Student: A phenylalanine on a loop of our target, a DUF1905 domain-containing protein, rests against the framework of a nanobody. How does the rest of this binder fit?

The target is: MSREVHFTASIETVFIEVGFDPAWFVTLPPAAAAEITAITLASGARRAFGAVKVEARIGGSEWKTQLNAGADTWTLPIKKPVRLAEGLTSGVPLAVSLKVL

The starting binder is: QVQLVESGGGLVQAGGSLRLSCAASGNILSKSYMGWYRQTPGSQRELVATIKIKSTDYAGNTNYVDSVKGRFTISGDNAKNTVYLQMSSLKPEDTAVYYCNLFRRYGDDEYYYIYWGQGTQVTVSS

Tutor: Numbering each chain sequentially, without an antibody scheme, that is target F15, against binder L47. The binder's CDR3 loop spreads over target A23, F25, N68 and P77. Every structure and outcome here is computed, with no binding measured. Each variant is built on the incumbent, the best design so far.

Student: My colleague thinks Y112→F, in CDR3, binds more poorly than the start. Is that true?

Tutor: Yes, predicted binding is weaker. Y112 lies against target A23 and P77 and hydrogen-bonds to the backbone of W24 and I78. Phenylalanine lacks the hydroxyl, which may matter in this setting, but the variant has no reliable pose to inspect.

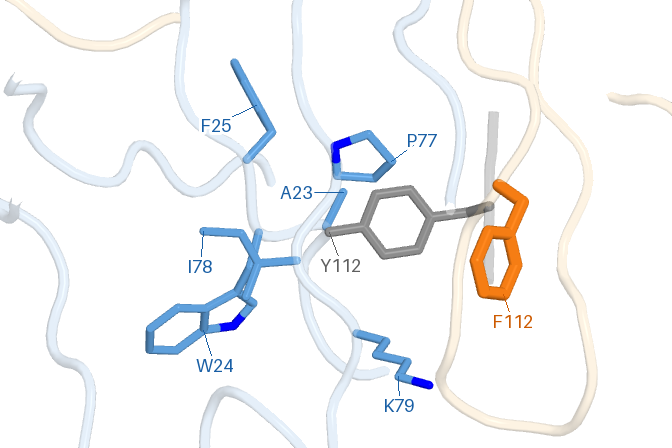
Y112→F near target A23, W24, P77 and I78, with the old side chain gray, the new one orange and target residues blue. Here and below, any dashes link polar atoms that lie close in one sampled model; some don't hold up in repeat predictions, and the text doesn't count them.

Student: Is binding lost with R105→K and Y115→A, both in CDR3?

Tutor: Yes, modelled binding declines. R105 forms a salt bridge with target E17 and touches F20, while Y115 meets target N68. Lysine keeps the charge and alanine drops the ring, but the placement is uncertain and neither edit can be singled out.

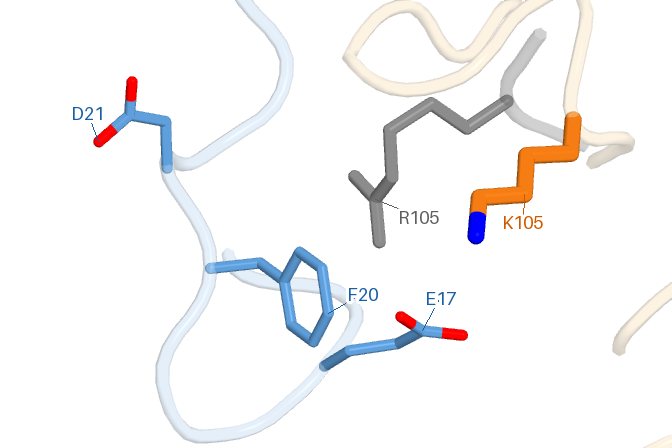
R105→K beside target E17, F20 and D21.

Student: Y112→F with I114→L: good idea or bad idea for binding?

Tutor: Neither, really; predicted binding holds steady, so the incumbent stays. F112 meets target Q66 and P77 without the backbone bonds, and position 114 leaves target F25 and N68 for I16. Binder Y113 takes up a backbone bond to target N68. Leucine seems to offset the cost of Y112→F alone.

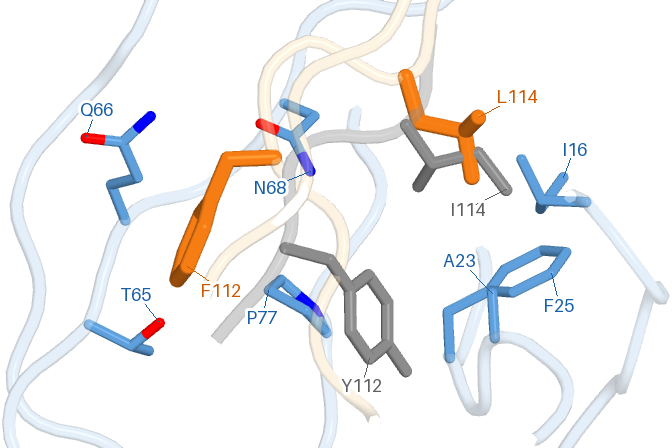
Y112→F and I114→L among target I16, F25, Q66 and P77.

Student: Is the variant with D109→F and Y115→S predicted to bind more strongly?

Tutor: No, it appears to bind more weakly. D109 only grazes target F20 and K80, and Y115 rests on target N68. The loop loses a charge at one site and a ring at another, but no dependable pose shows which matters.

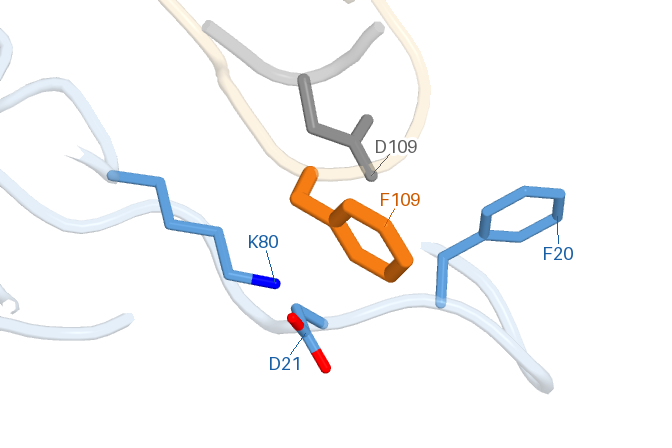
D109→F near target F20, D21 and K80.

Student: My colleague expects poorer binding from R105→D with Y112→H. Do you agree?

Tutor: Yes, it is predicted to be far poorer, with no settled placement. Aspartate puts a negative charge where arginine pairs with target E17, and histidine may not reach the target backbone as tyrosine does. Both explanations are inferences.

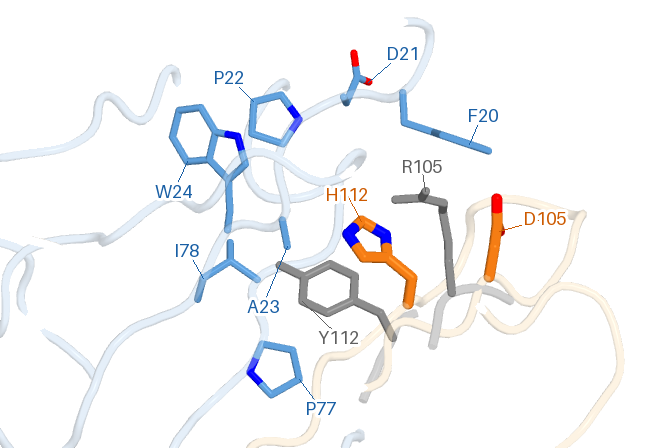
R105→D and Y112→H near target F20, A23, W24 and P77.

Student: Does Y113→L cost us binding?

Tutor: No, predicted binding improves, and this becomes the incumbent. Tyrosine only brushes target N68, whereas leucine settles against Q66. Binder framework residues Q44 and Q118 gain hydrogen bonds to target S90 and D72, so the smaller side chain may let the nanobody seat better.

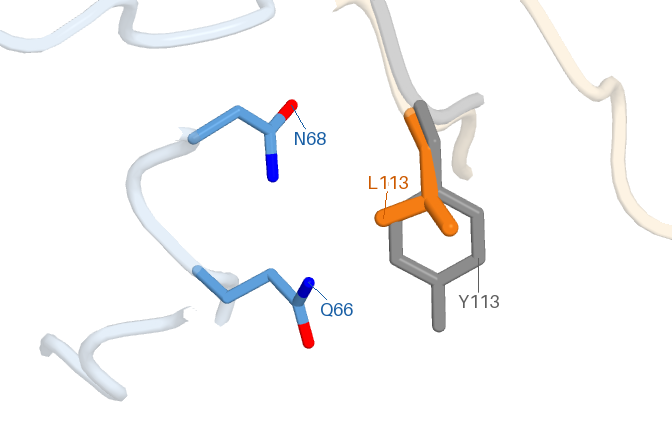
Y113→L beside target Q66 and N68.

Student: Y112→F plus Y115→K: good move or bad?

Tutor: Bad; computed binding drops sharply. F112 loses the bonds to target W24 and I78, and position 115 trades target N68 and A69 for A71. The whole binder shifts, and its Y33 lets go of target E17, so the disturbance extends beyond the edited loop.

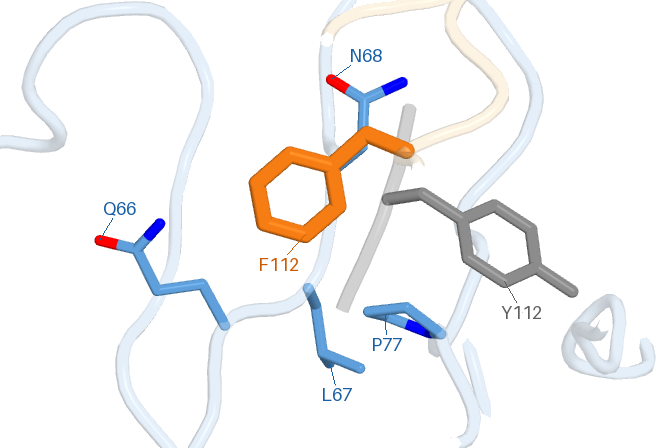
Y112→F near target Q66, N68 and P77, with the old binder laid onto the new pose.

Student: Should Y106→R with Y111→D, both in CDR3, bind more strongly?

Tutor: Yes, it is predicted to, and both edits carry forward. Position 106 goes from no steady contact to skimming target T65 and Q66. Position 111 leaves target Q66 to hydrogen-bond with T65 and lie against K79. Binder D109 gains a salt bridge to target K79, although binder R105 loses its own. An acid plausibly suits this lysine-rich edge, but neither edit is tested alone.

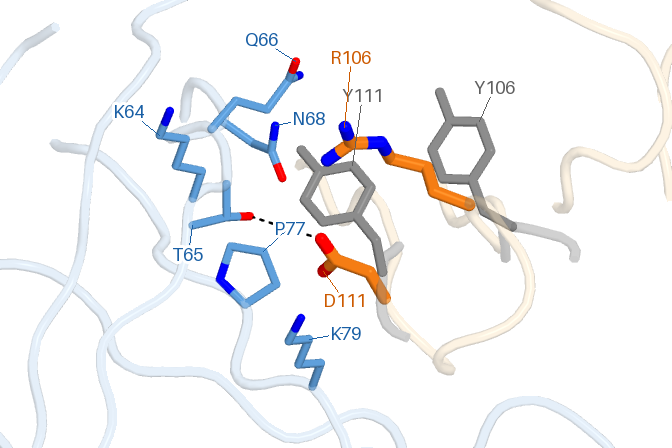
Y106→R and Y111→D near target T65, Q66 and K79.

Student: Is my colleague justified in expecting weaker binding from D111→A with I114→K?

Tutor: Yes, far weaker in the prediction, with no trustworthy pose. Alanine cannot keep a side-chain bond to target T65, and lysine brings a charge to where isoleucine meets the greasy ring of target F25. Either could hurt.

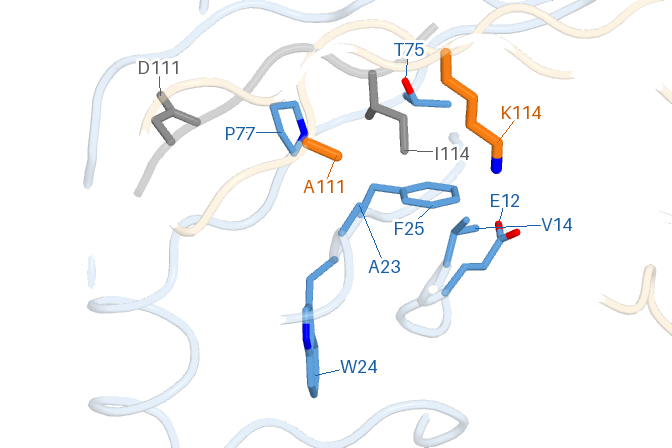
D111→A and I114→K with target V14, F25, T75 and P77.

Student: Is binding lost with F103→Y and Y115→R?

Tutor: Yes, predicted binding falls steeply. Either ring at CDR3 position 103 contacts target I16 and A23. R115 bonds to the backbone of target F49 and A69 but gives up Q66 and N68. Binder D109 and D111 also lose contacts with target K79, which may outweigh the new bonds.

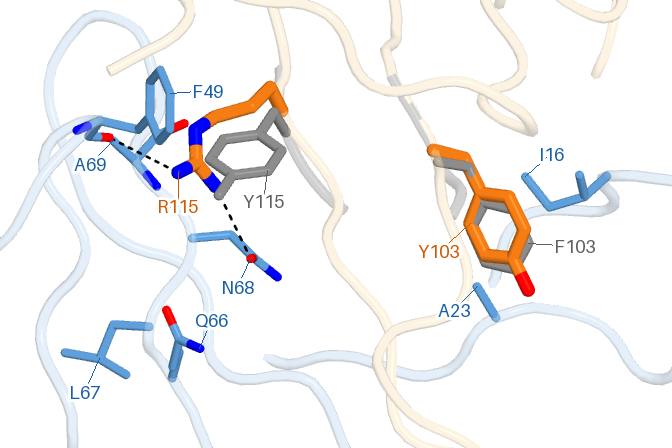
F103→Y and Y115→R among target I16, A23, F49 and A69.

Student: F103→P and Y112→M: good idea or bad?

Tutor: Bad idea; modelled binding drops. Proline keeps target I16 but loses A23. Methionine touches target I16 and A23, abandoning P77 and the backbone bonds. New contacts elsewhere apparently fail to replace what two aromatic rings supply.

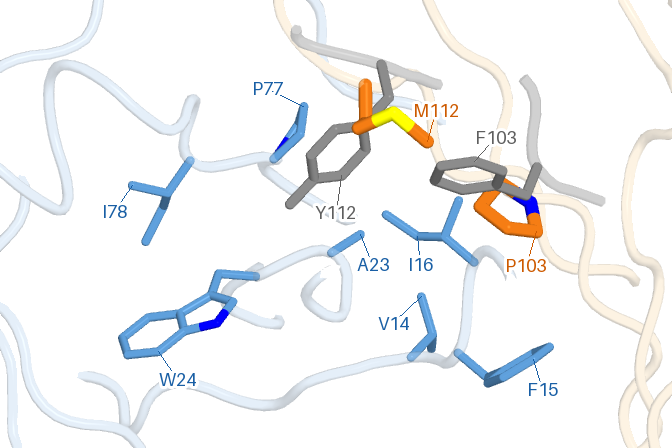
F103→P and Y112→M near target I16, A23, W24 and P77.

Student: Is R105→N with Y115→D predicted to strengthen binding?

Tutor: No, it appears much weaker. N105 loses arginine's contact with target F20. D115 scarcely reaches target N68, where tyrosine also engages Q66 and A69. Both replacements may be too short to preserve those contacts, and salt bridges to target E12 and K79 disappear too.

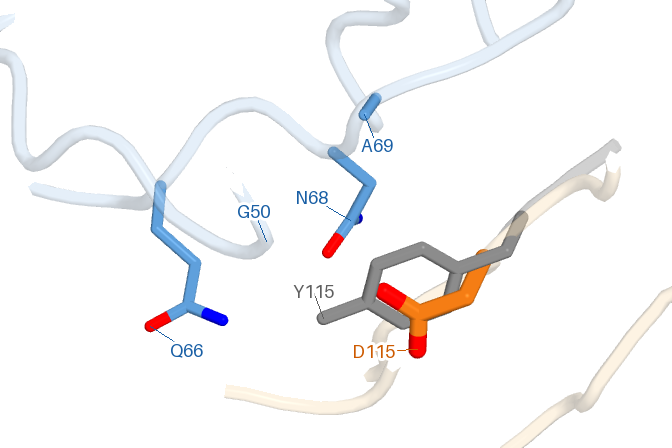
Y115→D beside target Q66, N68 and A69.

Student: My colleague suspects D109→Y with L113→I binds worse than the incumbent. Your opinion?

Tutor: The prediction agrees. Tyrosine forfeits the salt bridge to target K79 and finds no steady partner. Isoleucine, branching closer to the backbone than leucine, only grazes target Q66 and N68. Charge and shape may both contribute.

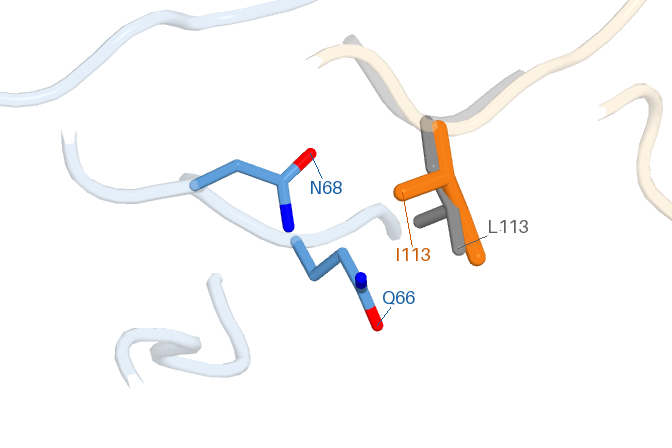
L113→I beside target Q66 and N68.

Student: Does binding suffer with Y112→W and I114→S?

Tutor: Yes, it is expected to decline greatly. The bulkier tryptophan contacts target I16 and A23, losing W24, P77 and I78. Serine keeps the backbone bond to target N68 but loses F25, probably being too small and polar to cover that ring.

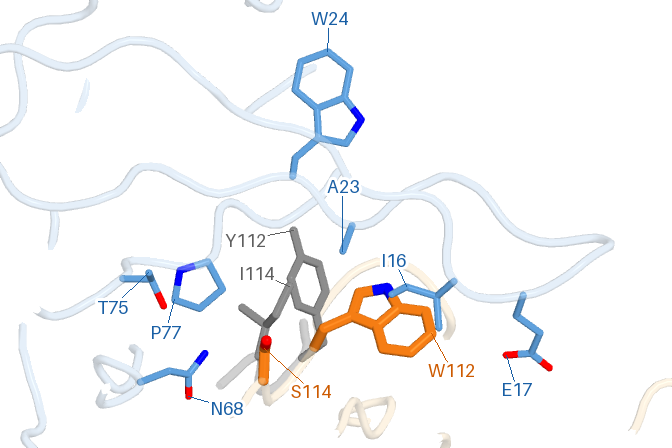
Y112→W and I114→S among target I16, A23, N68 and P77.

Student: Y112→F with I114→L again, on the present incumbent: good idea or bad?

Tutor: Good idea; predicted affinity rises, and both are kept. F112 gives up the backbone bonds but stays on target A23 and P77. L114 retains target F25 and the N68 bond while adding T75. Binder T50 gains a bond to target I16's backbone. The same pair is neutral on the starting design, so the intervening edits seem to change how it fits.

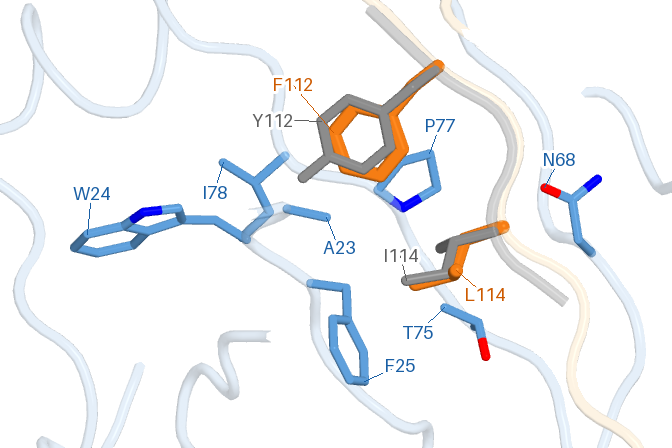
Y112→F and I114→L among target A23, F25, T75 and P77.

Student: My colleague thinks Y33→R in CDR1, with N101→K in CDR3, weakens binding. Does it?

Tutor: Yes, severely, according to the prediction. R33 still lies against target I16 and E17, turning a hydrogen bond into a salt bridge, while position 101 hardly touches the target before or after. Binder R45, T50 and W116 lose contacts. Two added charges may sit poorly near hydrophobic target I16.

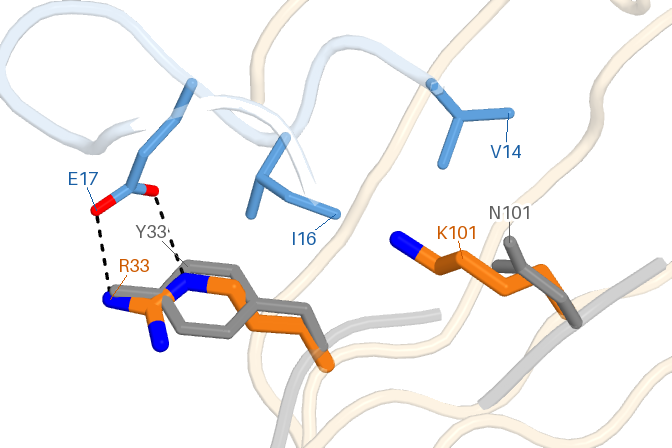
Y33→R and N101→K near target V14, I16 and E17.

Student: Is binding lost with Y33→H and L114→V?

Tutor: Yes, computed binding declines markedly. Histidine preserves the contacts with target I16 and E17 and adds F20. Valine keeps the backbone bond to target N68 but no longer reaches F25 or T75. That loss is a plausible cause, though the edits are not separated.

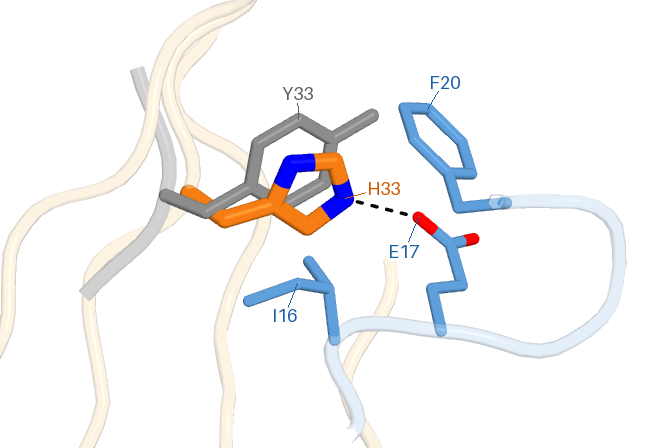
Y33→H beside target I16, E17 and F20.

Student: E110→Q in CDR3: good or bad for binding?

Tutor: Neither; predicted binding holds steady, and the incumbent stays. Glutamine keeps the contact with target K80 and adds P81, suggesting that this position does not need its charge.

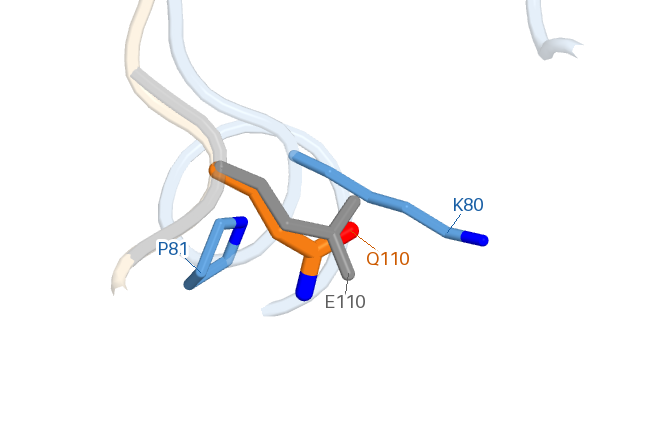
E110→Q beside target K80 and P81.

Student: Is the variant with L113→D and Y115→N predicted to bind more strongly?

Tutor: No, it appears comparable, so it is not kept. D113 replaces leucine's packing against target Q66 with hydrogen bonds to Q66 and N68. N115 still touches target N68 but loses tyrosine's bond to it. On this polar patch, gains and losses may cancel.

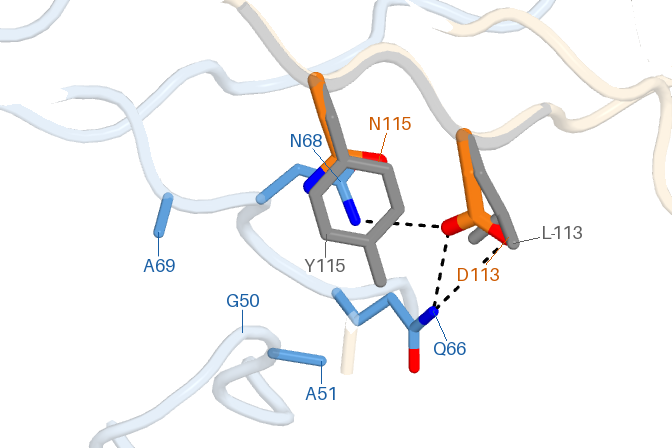
L113→D and Y115→N near target Q66, N68 and A69.

Student: Which design comes out best overall?

Tutor: The one carrying Y106→R, Y111→D, Y112→F, Y113→L and I114→L. It is predicted to bind far better than the start, with a confidently modelled interface.

Its sequence is: QVQLVESGGGLVQAGGSLRLSCAASGNILSKSYMGWYRQTPGSQRELVATIKIKSTDYAGNTNYVDSVKGRFTISGDNAKNTVYLQMSSLKPEDTAVYYCNLFRRRGDDEDFLLYWGQGTQVTVSS

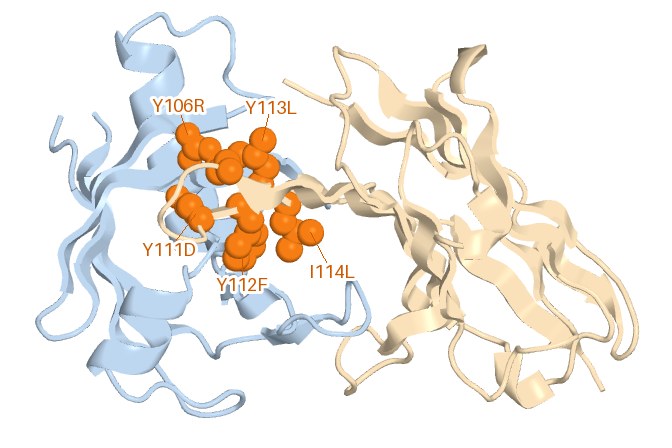
The whole final complex, with the target pale blue, the binder pale orange and side chains that differ from the start as orange spheres.

Student: What does this target want from a binder?

Tutor: The predictions favor hydrophobic cover with polar contacts around it. Binder Y37, L47 and W116 hold target V14 and F15, while binder Y33, F103 and R105 engage target I16, E17 and F20. In CDR3, phenylalanine at 112 paired with leucine at 114 covers target A23, P77, F25 and T75. Aspartates at binder 109 and 111 suit target K79. Binder L113 and Y115 meet target Q66 and N68, though a polar pair does about as well, and binder 110 tolerates glutamine.

The predictions disfavor variants with small or charged residues at binder 114, positive charges at 115, replacements for R105 or D109, or Y112→F without its leucine partner. Most of those warnings come from paired edits, so they apply most firmly to the combinations tried.